# Substitutions in a minibinder against YgiV

The target is the probable transcriptional regulator YgiV from Escherichia coli O157:H7.

Target sequence: MTNLTLDVNIIDFPSIPVAMLPHRCRPELLNYSVAKFIMWRKETGLSPVNQSQTFGVAWDDPATTAPEAFRFDICGSVSEPIPDNRYGVSNGELTGGRYAVARHVGELDDISHTIWGIIRHWLPASGEKMRKAPILFHYTNLAEGVTEQRLETNVYVPLA

Starting binder sequence: GIDWDKIAKVIEEVAEKQLKIFLKQRKNAKNKDKLAVLVMKPRENLILMDKEADKLEEEQKKQ

In silico complex, binder last:
């Protein structure tokens, strides 16, 4: 059982209103979408990094999805609806419901263990089924000024 | 006031540099999990671009 050290919890995720920048093109161009979201965030101050939750929303697996069909959203929580803007950031919502959640700390190669540990190992063992909904990545400590080894990401896999 | 267009141009240049880094990293055999690589790039860039934008904003305030 060499890959079963992952601590997975089931939670009732609340619906969260968000400012959302949809990325609807090749996955390689995500950096430009992040740039637009950051500039919106800085110019307006409506979802400041130190007072807001920041999420990545993965609708598709880039390994099995045509680049032009790939969907990913960059989201920041908001306390009220945002106005129209030149950056393409719109009002959206992270859907509430049941999720399997695991916390990832540190570097890129380790997050593969977290994501697929839930999907490929925990789901079959638990008897739970994945819901037709996106995987959420909560980037929990972006504003803390910590090293990359201390950065945290919570991975939310939607459950039926 | 703040010239957000000037800042945005510099942040877009950061995005272009990060694309070049990503394309080089894609050739690394250890980065075969495309979803994992993809979700971690926004994390890195959200931090990097936030800090760079803050720096540029502060520089304009001093002018």
């Amino acid at each position: 059982m060499t890959n079963l050290t992952l601590d997975v919890n089931i939670i009732d995720f609340p619906s969260i209103p968000v400012a959302m920048l949809p990325h609807r093109c090749r996955p390689e161009l995500l950096n430009y979408s992040v740039a637009k979201f950051i500039m919106w965030r800085k110019e307006t101050g409506l979802s400041p990094v130190n007072q807001s939750q920041t999420f990545g929303v993965a609708w598709d697996d880039p390994a099995t999805t045509a680049p032009e069909a790939f969907r990913f959203d960059i989201c920041g929580s908001v306390s009220e609806p945002i106005p129209d803007n030149r950056y393409g950031v719109s009002n959206g919502e992270l859907t509430g419901g049941r999720y399997a959640v695991a916390r990832h700390v540190g570097e890129l190669d380790d997050i593969s263990h977290t994501i697929w540990g839930i999907i490929r190992h925990w789901l079959p063992a638990s008897g739970e089924k994945m819901r037709k909904a996106p995987i959420l990545f909560h980037y929990t400590n972006l504003a803390e000024g910590v090293t990359e080894q201390r950065l945290e990401t919570n991975v939310y896999v939607p459950l039926a | 006031g703040i010239d957000w267009d000037k800042i945005a141009k510099v942040i877009e240049e950061v995005a272009e540099k990060q694309l070049k880094i990503f394309l080089k990293q894609r050739k690394n055999a250890k980065n075969k999990d495309k979803l994992a690589v993809l979700v971690m790039k926004p994390r890195e860039n959200l931090i990097l671009m936030d800090k760079e934008a803050d720096k540029l904003e502060e520089e304009q305030k001093k002018q």

All structures and binding effects here are model predictions, and experiments might show something different.

## 1. Positions 4, 19, 41 and 57

The first variant changes binder tryptophan 4 to tyrosine, leucine 19 to threonine, lysine 41 to asparagine and glutamate 57 to isoleucine. Initially, Trp4 rests on target Met39, Lys42 and Glu43, Leu19 meets target Glu28, Lys41 grazes target Asn31, and Glu57 has no lasting contact.

Predicted binding is slightly stronger, and this variant becomes the working design. Tyr4 retains target Lys42 and Glu43, Thr19 meets target Tyr32, Asn41 brushes target Leu108, and Ile57 reaches target Lys42. The added packing may help, but the four substitutions cannot be separated here.

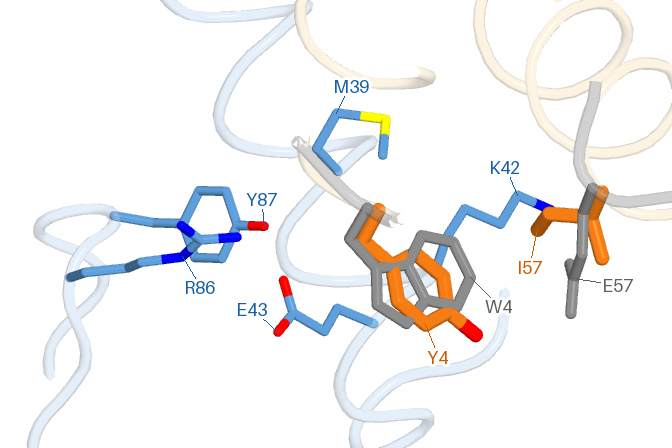
Tryptophan 4 to tyrosine and glutamate 57 to isoleucine, with old side chains gray, new ones orange, and target residues including Met39, Lys42 and Glu43 blue. These views use one predicted model apiece and draw its polar contacts as dashes; some don't hold up in repeat predictions, and the text doesn't count them.

## 2. Position 53

Binder alanine 53, which sits in the second helix against target Lys42, changes to leucine. The substitution is predicted to be severely damaging and is dropped.

Leu53 reaches target Ile38 and Met39 as well as Lys42, but the binder's first helix loses contacts with target Lys42 and Tyr32. The larger side chain probably crowds that helix out of position.

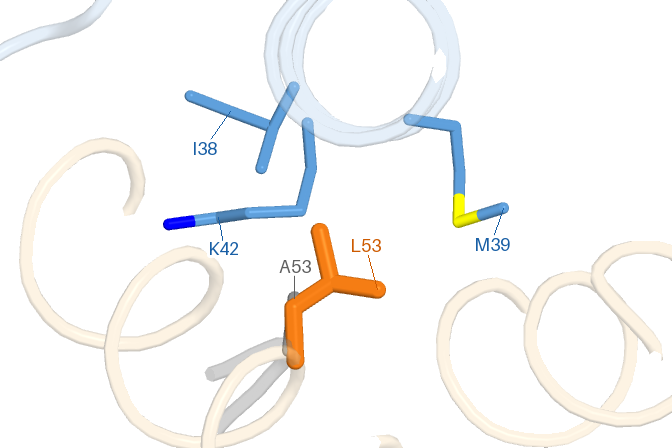
Alanine 53 to leucine beside target Ile38, Met39 and Lys42.

## 3. Position 35

Changing leucine 35 to isoleucine alters a second-helix residue that only skims target Pro62. Predicted binding is essentially unchanged, and the working design keeps leucine.

Ile35 has no persistent target contact. With so little contact at stake in this pose, the side chain's branching may hardly matter.

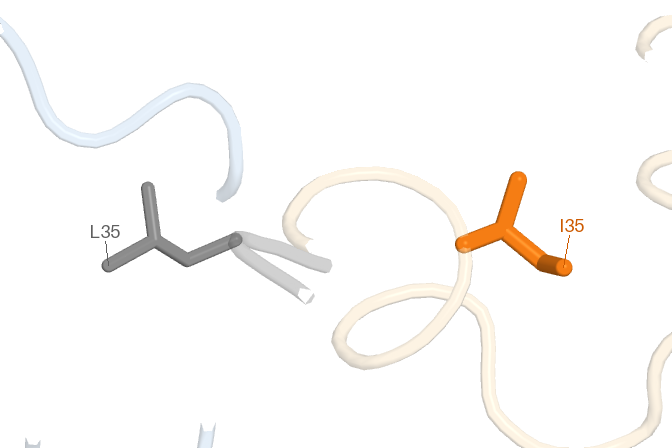
Leucine 35 to isoleucine, with the old binder overlaid on the new pose and no target residue near enough to draw.

## 4. Position 41

Binder asparagine 41, in marginal contact with target Leu108, reverts to lysine. By the model, this variant is slightly less likely to bind, so asparagine stays.

Lys41 lies against target Asn31, while binder Thr19 and Phe22 lose their packing with target Tyr32 and Glu28. This reversal suggests that asparagine contributes to the first variant's gain.

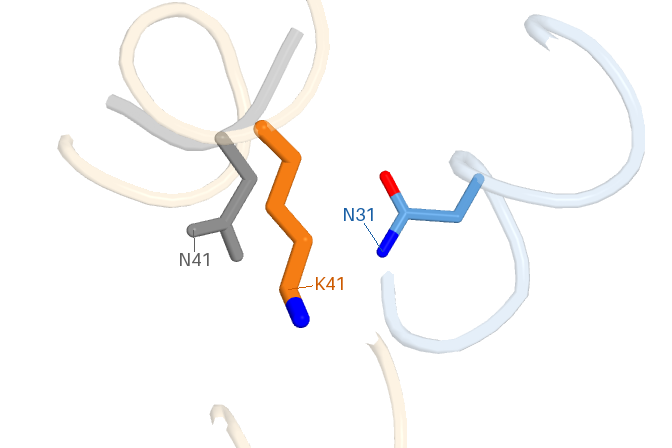
Asparagine 41 to lysine next to target Asn31.

## 5. Positions 7, 16, 41 and 50

Binder isoleucine 7, glutamate 16 and asparagine 41 each change to methionine, and aspartate 50 to valine. The first three originally touch target Met39, Tyr32 and, faintly, Leu108, respectively. Asp50 meets target Val49 and forms a salt bridge with target Lys42.

Predicted binding is far weaker, and the variant is discarded. The pose shifts, with Met41 spreading over target Glu28, Leu30 and Asn31, and Val50 trading its contacts for target Ile38. The displacement may explain the loss, but no single substitution can be blamed.

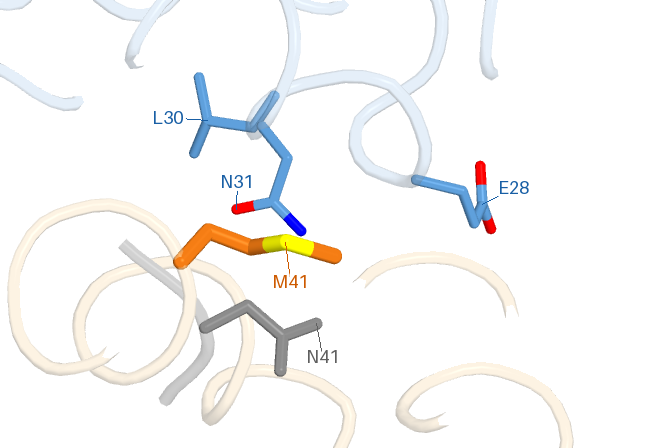
Asparagine 41 to methionine near target Glu28, Leu30 and Asn31.

## 6. Positions 7, 33, 35 and 39

This variant changes isoleucine 7 to valine, aspartate 33 to isoleucine, leucine 35 to histidine and valine 39 to tyrosine. Beforehand, Ile7 touches target Met39, Asp33 bonds to target Trp116 and Arg120, Leu35 grazes target Pro62, and Val39 has no stable partner.

The set is predicted to be tolerated, without benefit, and is not kept. Val7 retains its contact, Ile33 has none, His35 meets target Ala63, and Tyr39 reaches target Asp61, Pro62 and Ile115. New packing may offset the lost polar bonds.

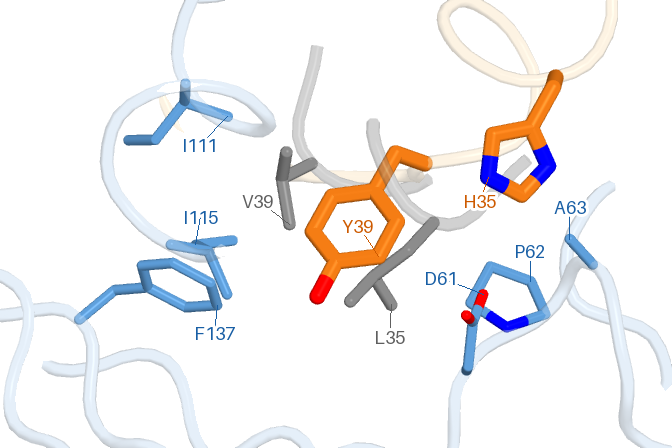
Valine 39 to tyrosine and leucine 35 to histidine near target Asp61, Pro62, Ala63 and Ile115, with the old binder overlaid on the new pose.

## 7. Positions 8, 12, 39 and 40

The substitutions are alanine 8 to glutamate, glutamate 12 to lysine, valine 39 to isoleucine and methionine 40 to arginine. Binder Ala8 and Glu12 rest on target Met39 and Tyr32, while the other two lack steady contacts.

The model finds binding about equally likely, so the working design stands. Glu8 forms a salt bridge with target Arg86, Ile39 engages target Ile111, Phe137 and Tyr139, and Arg40 meets target Leu108. Packing on target Tyr32 thins, possibly cancelling these gains.

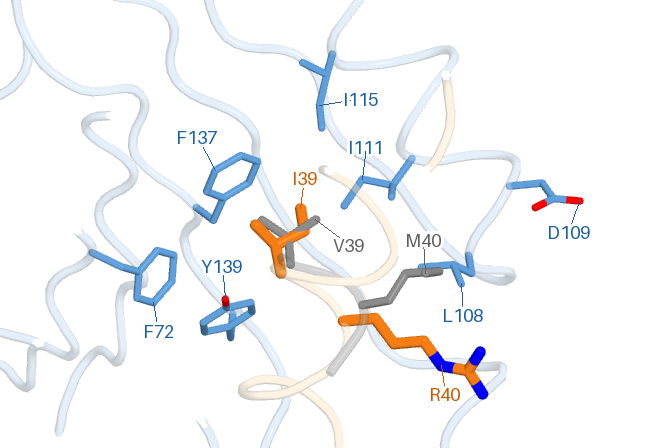
Valine 39 to isoleucine and methionine 40 to arginine among target Leu108, Ile111, Phe137 and Tyr139.

## 8. Position 43

Binder arginine 43 changes to leucine. From the second helix, the arginine hydrogen-bonds to the target's Gly106 backbone and Thr153 and lies along its Leu108, Tyr139 and Leu151.

The substitution is predicted to be harmless but offers no gain, so arginine remains. Leu43 loses both hydrogen bonds yet still touches target Tyr139 and Leu151, suggesting that nonpolar packing supplies much of this position's value.

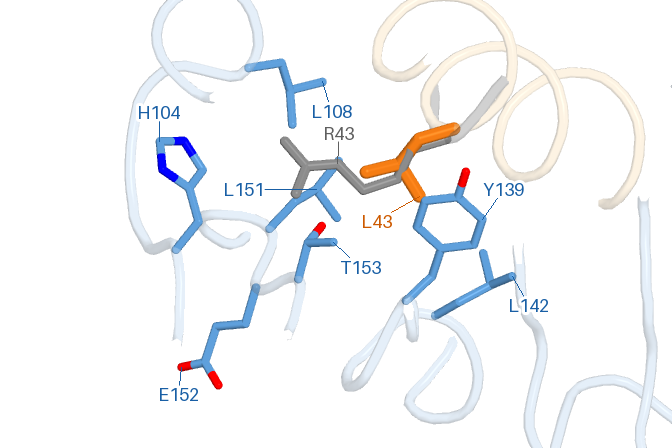
Arginine 43 to leucine among target Leu108, Tyr139, Leu151 and Thr153.

## 9. Position 19

In the first helix, threonine 19, which contacts target Tyr32, changes to methionine. Predicted binding holds level, and threonine is retained.

Met19 meets target Glu28 instead, as the starting leucine does. The two surface contacts appear roughly interchangeable.

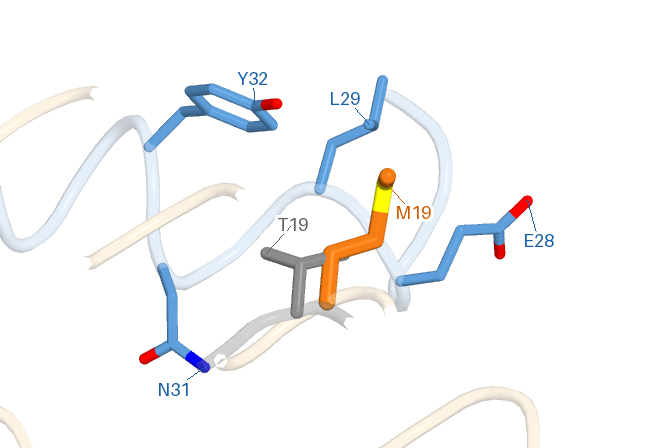
Threonine 19 to methionine near target Glu28 and Tyr32.

## 10. Positions 4, 15, 40 and 53

This variant combines tyrosine 4 to tryptophan, alanine 15 to histidine, methionine 40 to asparagine and alanine 53 to phenylalanine. Beforehand, Tyr4 touches target Lys42 and Glu43, Ala15 target Asn31 and Tyr32, and Ala53 target Lys42. Met40 has no regular partner.

Binding is much less likely by the model, and none is carried forward. His15 and Asn40 hydrogen-bond to the target backbone at Asn31 and Leu108. Phe53 extends onto target Ile38 and Met39, while binder Ile7 and Ile11 lose hold of that methionine. The parallel with variant 2 makes bulk at position 53 the likeliest cause.

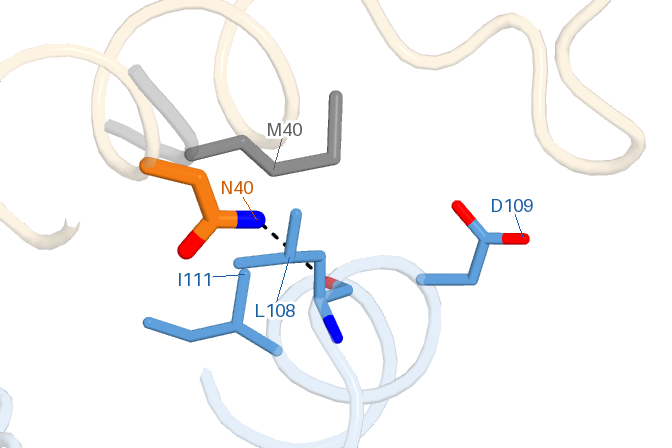
Methionine 40 to asparagine beside target Leu108, Asp109 and Ile111.

## 11. Positions 11, 16, 41 and 47

Here isoleucine 11 changes to methionine, glutamate 16 to tyrosine, asparagine 41 to serine and isoleucine 47 to valine. In the working design, Ile11 covers target Ala35 and Met39, Glu16 meets target Tyr32, Asn41 skims target Leu108, and Ile47 touches target Leu142.

The combination is predicted to be harmful and is set aside. Ser41 hydrogen-bonds to target Asn31, and Tyr16 and Val47 keep the same partners, but Met11 loses target Ala35. Other first-helix contacts also disappear, so poorer seating of that helix is a plausible cause.

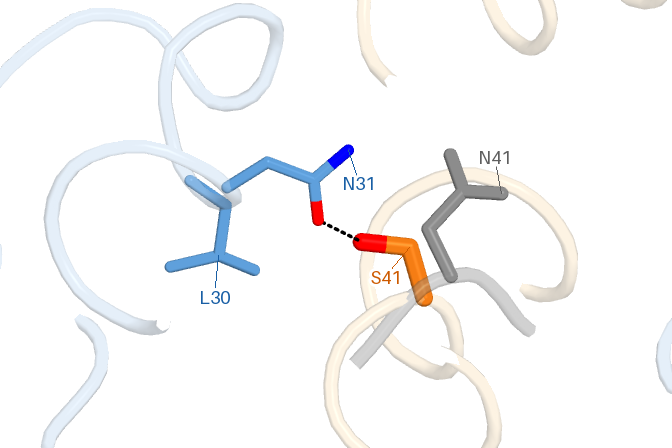
Asparagine 41 to serine beside target Leu30 and Asn31.

## 12. Position 26

Late in the first helix, arginine 26, which forms a salt bridge with target Glu28, changes to leucine. Predicted binding is stronger, and the substitution enters the working design.

Leu26 settles against target Pro27, and contacts rearrange around target Ser112 and Trp116. An exposed salt bridge often contributes little because water competes for both charges, so packing against the proline ring may be worth more. The rearrangement could also contribute.

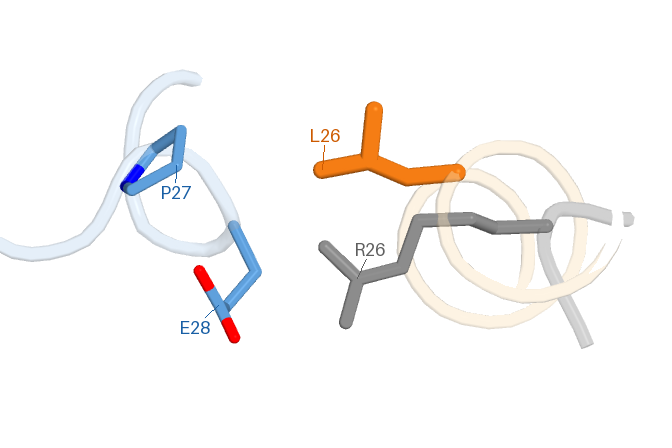
Arginine 26 to leucine beside target Pro27 and Glu28.

## 13. Positions 4, 32, 40 and 52

The substitutions are tyrosine 4 to tryptophan, lysine 32 to phenylalanine, methionine 40 to asparagine and glutamate 52 to leucine. Tyr4 now touches target Met39, Lys42 and Glu43, the Lys32 backbone bonds to target Ser112 and Trp116, Met40 meets target Ile111, and Glu52 has no steady contact.

Together they are predicted to be tolerated, with no advantage, and are not adopted. Phe32 adds packing against target Ser112, His113 and Trp116, Trp4 loses target Met39, Asn40 moves to target Leu108, and Leu52 stays free. The backbone bonds persist and may matter more than the side chain at position 32.

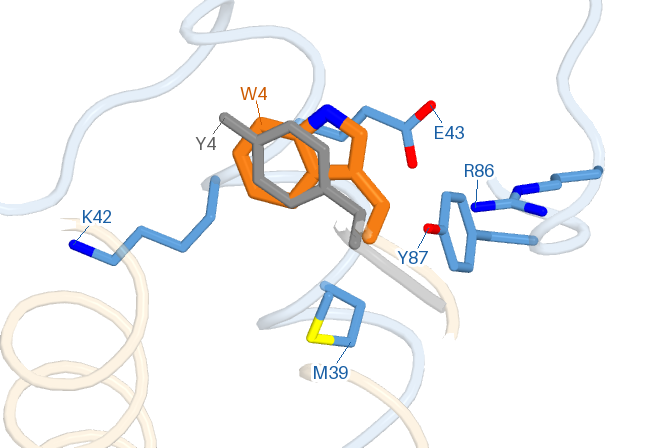
Tyrosine 4 to tryptophan near target Met39, Lys42 and Glu43.

## 14. Position 50

Changing aspartate 50 to isoleucine replaces a second-helix residue that touches target Val49 and pairs with the charge of target Lys42. Predicted binding barely moves, and aspartate stays.

Ile50 rests on target Ile38 and Val49, so hydrophobic contact probably compensates for the missing salt bridge.

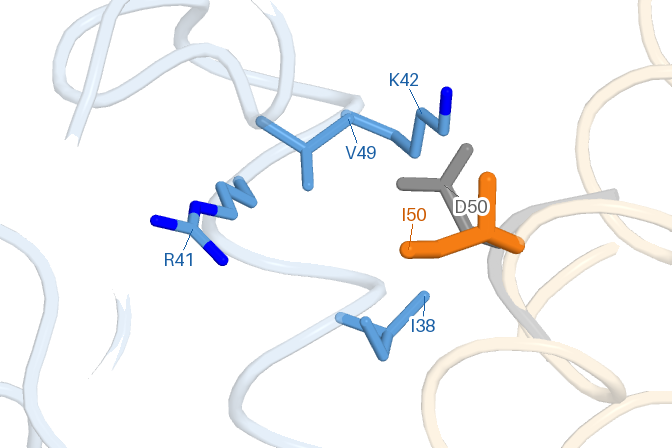
Aspartate 50 to isoleucine among target Ile38, Lys42 and Val49.

## 15. Position 8

Binder alanine 8, facing target Met39 from the first helix, changes to tryptophan. The variant is about as likely to bind, by the model, and is not carried forward.

Trp8 spans target Ala35, Lys36 and Met39. There seems to be room for bulk here, although the extra contact brings no predicted benefit.

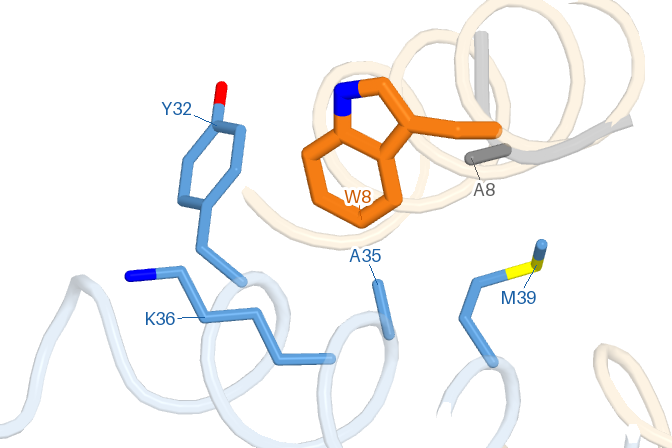
Alanine 8 to tryptophan beside target Ala35, Lys36 and Met39.

## 16. Position 50

Binder aspartate 50, still touching target Val49 and salt-bridged to target Lys42, changes to histidine. Predicted binding weakens, so the working design keeps aspartate.

His50 contacts target Ile38, Lys42 and Val49, and the pose shifts. Loss of charge alone is an insufficient explanation, since isoleucine is tolerated. The polar ring probably replaces neither aspartate's salt bridge nor isoleucine's hydrophobic fit.

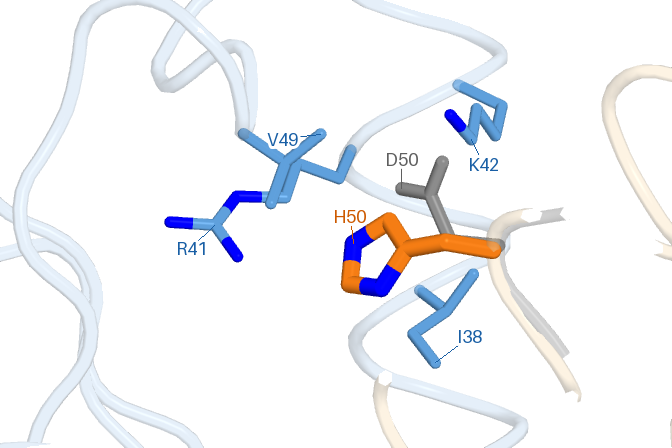
Aspartate 50 to histidine among target Ile38, Lys42 and Val49.

## 17. Position 42

Within the second helix, proline 42 changes to valine. The proline nestles against target Leu30, Phe72 and Tyr139. The substitution is predicted to be advantageous and joins the working design.

Val42 touches the same three residues, so the contacts do not explain the gain. Valine may steady the helix by supplying the backbone amide hydrogen that proline lacks, while remaining compact and nonpolar.

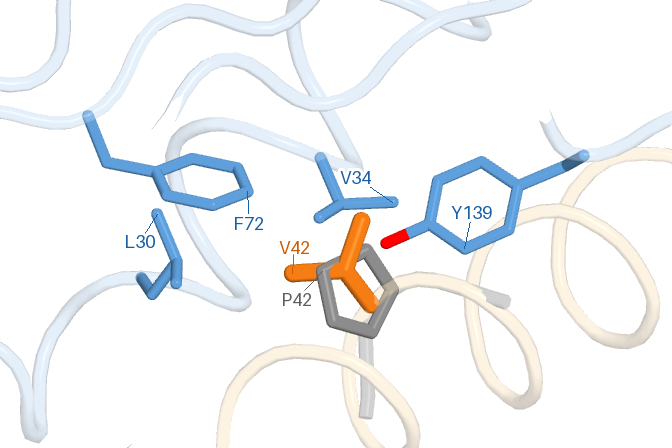
Proline 42 to valine among target Leu30, Phe72 and Tyr139.

## 18. Positions 15, 16, 19 and 34

This variant changes alanine 15 to arginine, glutamate 16 to tyrosine, threonine 19 to histidine and lysine 34 to methionine. The first three border target Tyr32, Glu16 only lightly. Ala15 also meets target Asn31, and Lys34 touches target Ala63.

Predicted binding is much the same, leaving the working design in place. Arg15 hydrogen-bonds to target Tyr32 and His19 to the target's Glu28 backbone, while Met34 adds target Pro62 and Tyr16 has no lasting contact. The new hydrogen bonds may merely replace bonds to water.

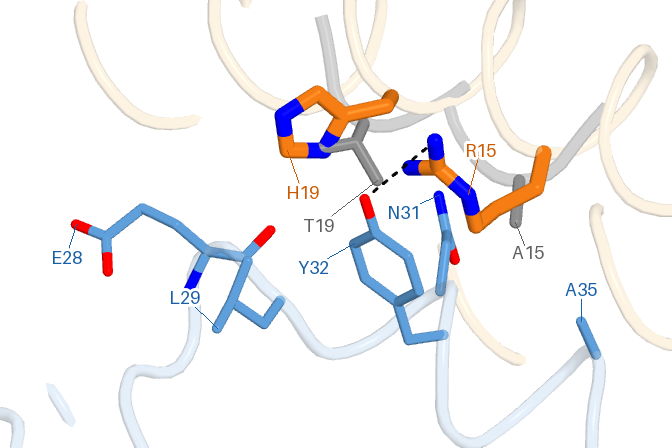
Alanine 15 to arginine and threonine 19 to histidine near target Glu28, Asn31 and Tyr32.

## The resulting design

Variant 17 is the best overall, with far stronger predicted binding than the start and a confidently modelled interface. It carries tryptophan 4 to tyrosine, leucine 19 to threonine, arginine 26 to leucine, lysine 41 to asparagine, proline 42 to valine and glutamate 57 to isoleucine.

Final binder sequence: GIDYDKIAKVIEEVAEKQTKIFLKQLKNAKNKDKLAVLVMNVRENLILMDKEADKLIEEQKKQ

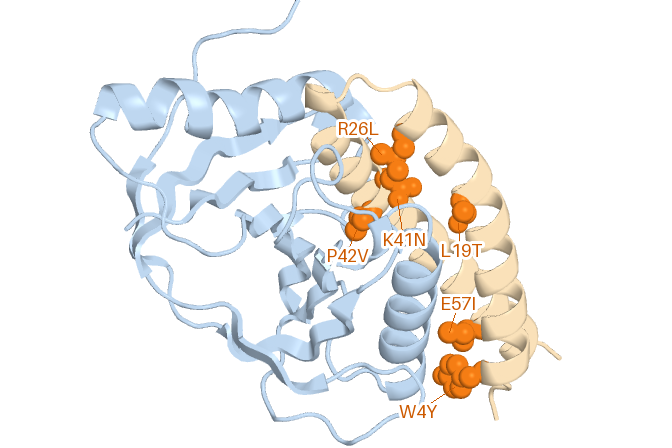
The final complex, with the target pale blue, the binder pale orange and side chains that differ from the start as orange spheres.

## What YgiV favors in a binder

The predictions favor a second helix with a largely nonpolar face. Binder Leu38, Val39 and Val42 cover target Leu30, Phe70, Phe72, Phe137 and Tyr139, while binder Leu46, Ile47 and Met49 cover target Val34, Ile38, Leu142 and Leu151. Valine is preferred to proline at position 42, and asparagine slightly to lysine at 41. Position 43 accepts arginine or leucine, both able to pack against target Tyr139 and Leu151.

On the first helix, binder Ile7, Ala8, Ile11 and Ala15 line the target surface from Asn31 to Met39. Leucine is favored over arginine at position 26, although its contact with target Pro27 does not persist in the final model. Binder Tyr4, Asp50, Ala53, Asp54 and Ile57 surround target Lys42 with packing and negative charge, and isoleucine serves about as well as aspartate at 50.

The predictions disfavor bulk at position 53, histidine at 50 and combinations that unseat the first helix. Extra contacts alone often bring no predicted gain, so side chains that fit without displacing either helix appear the better choice.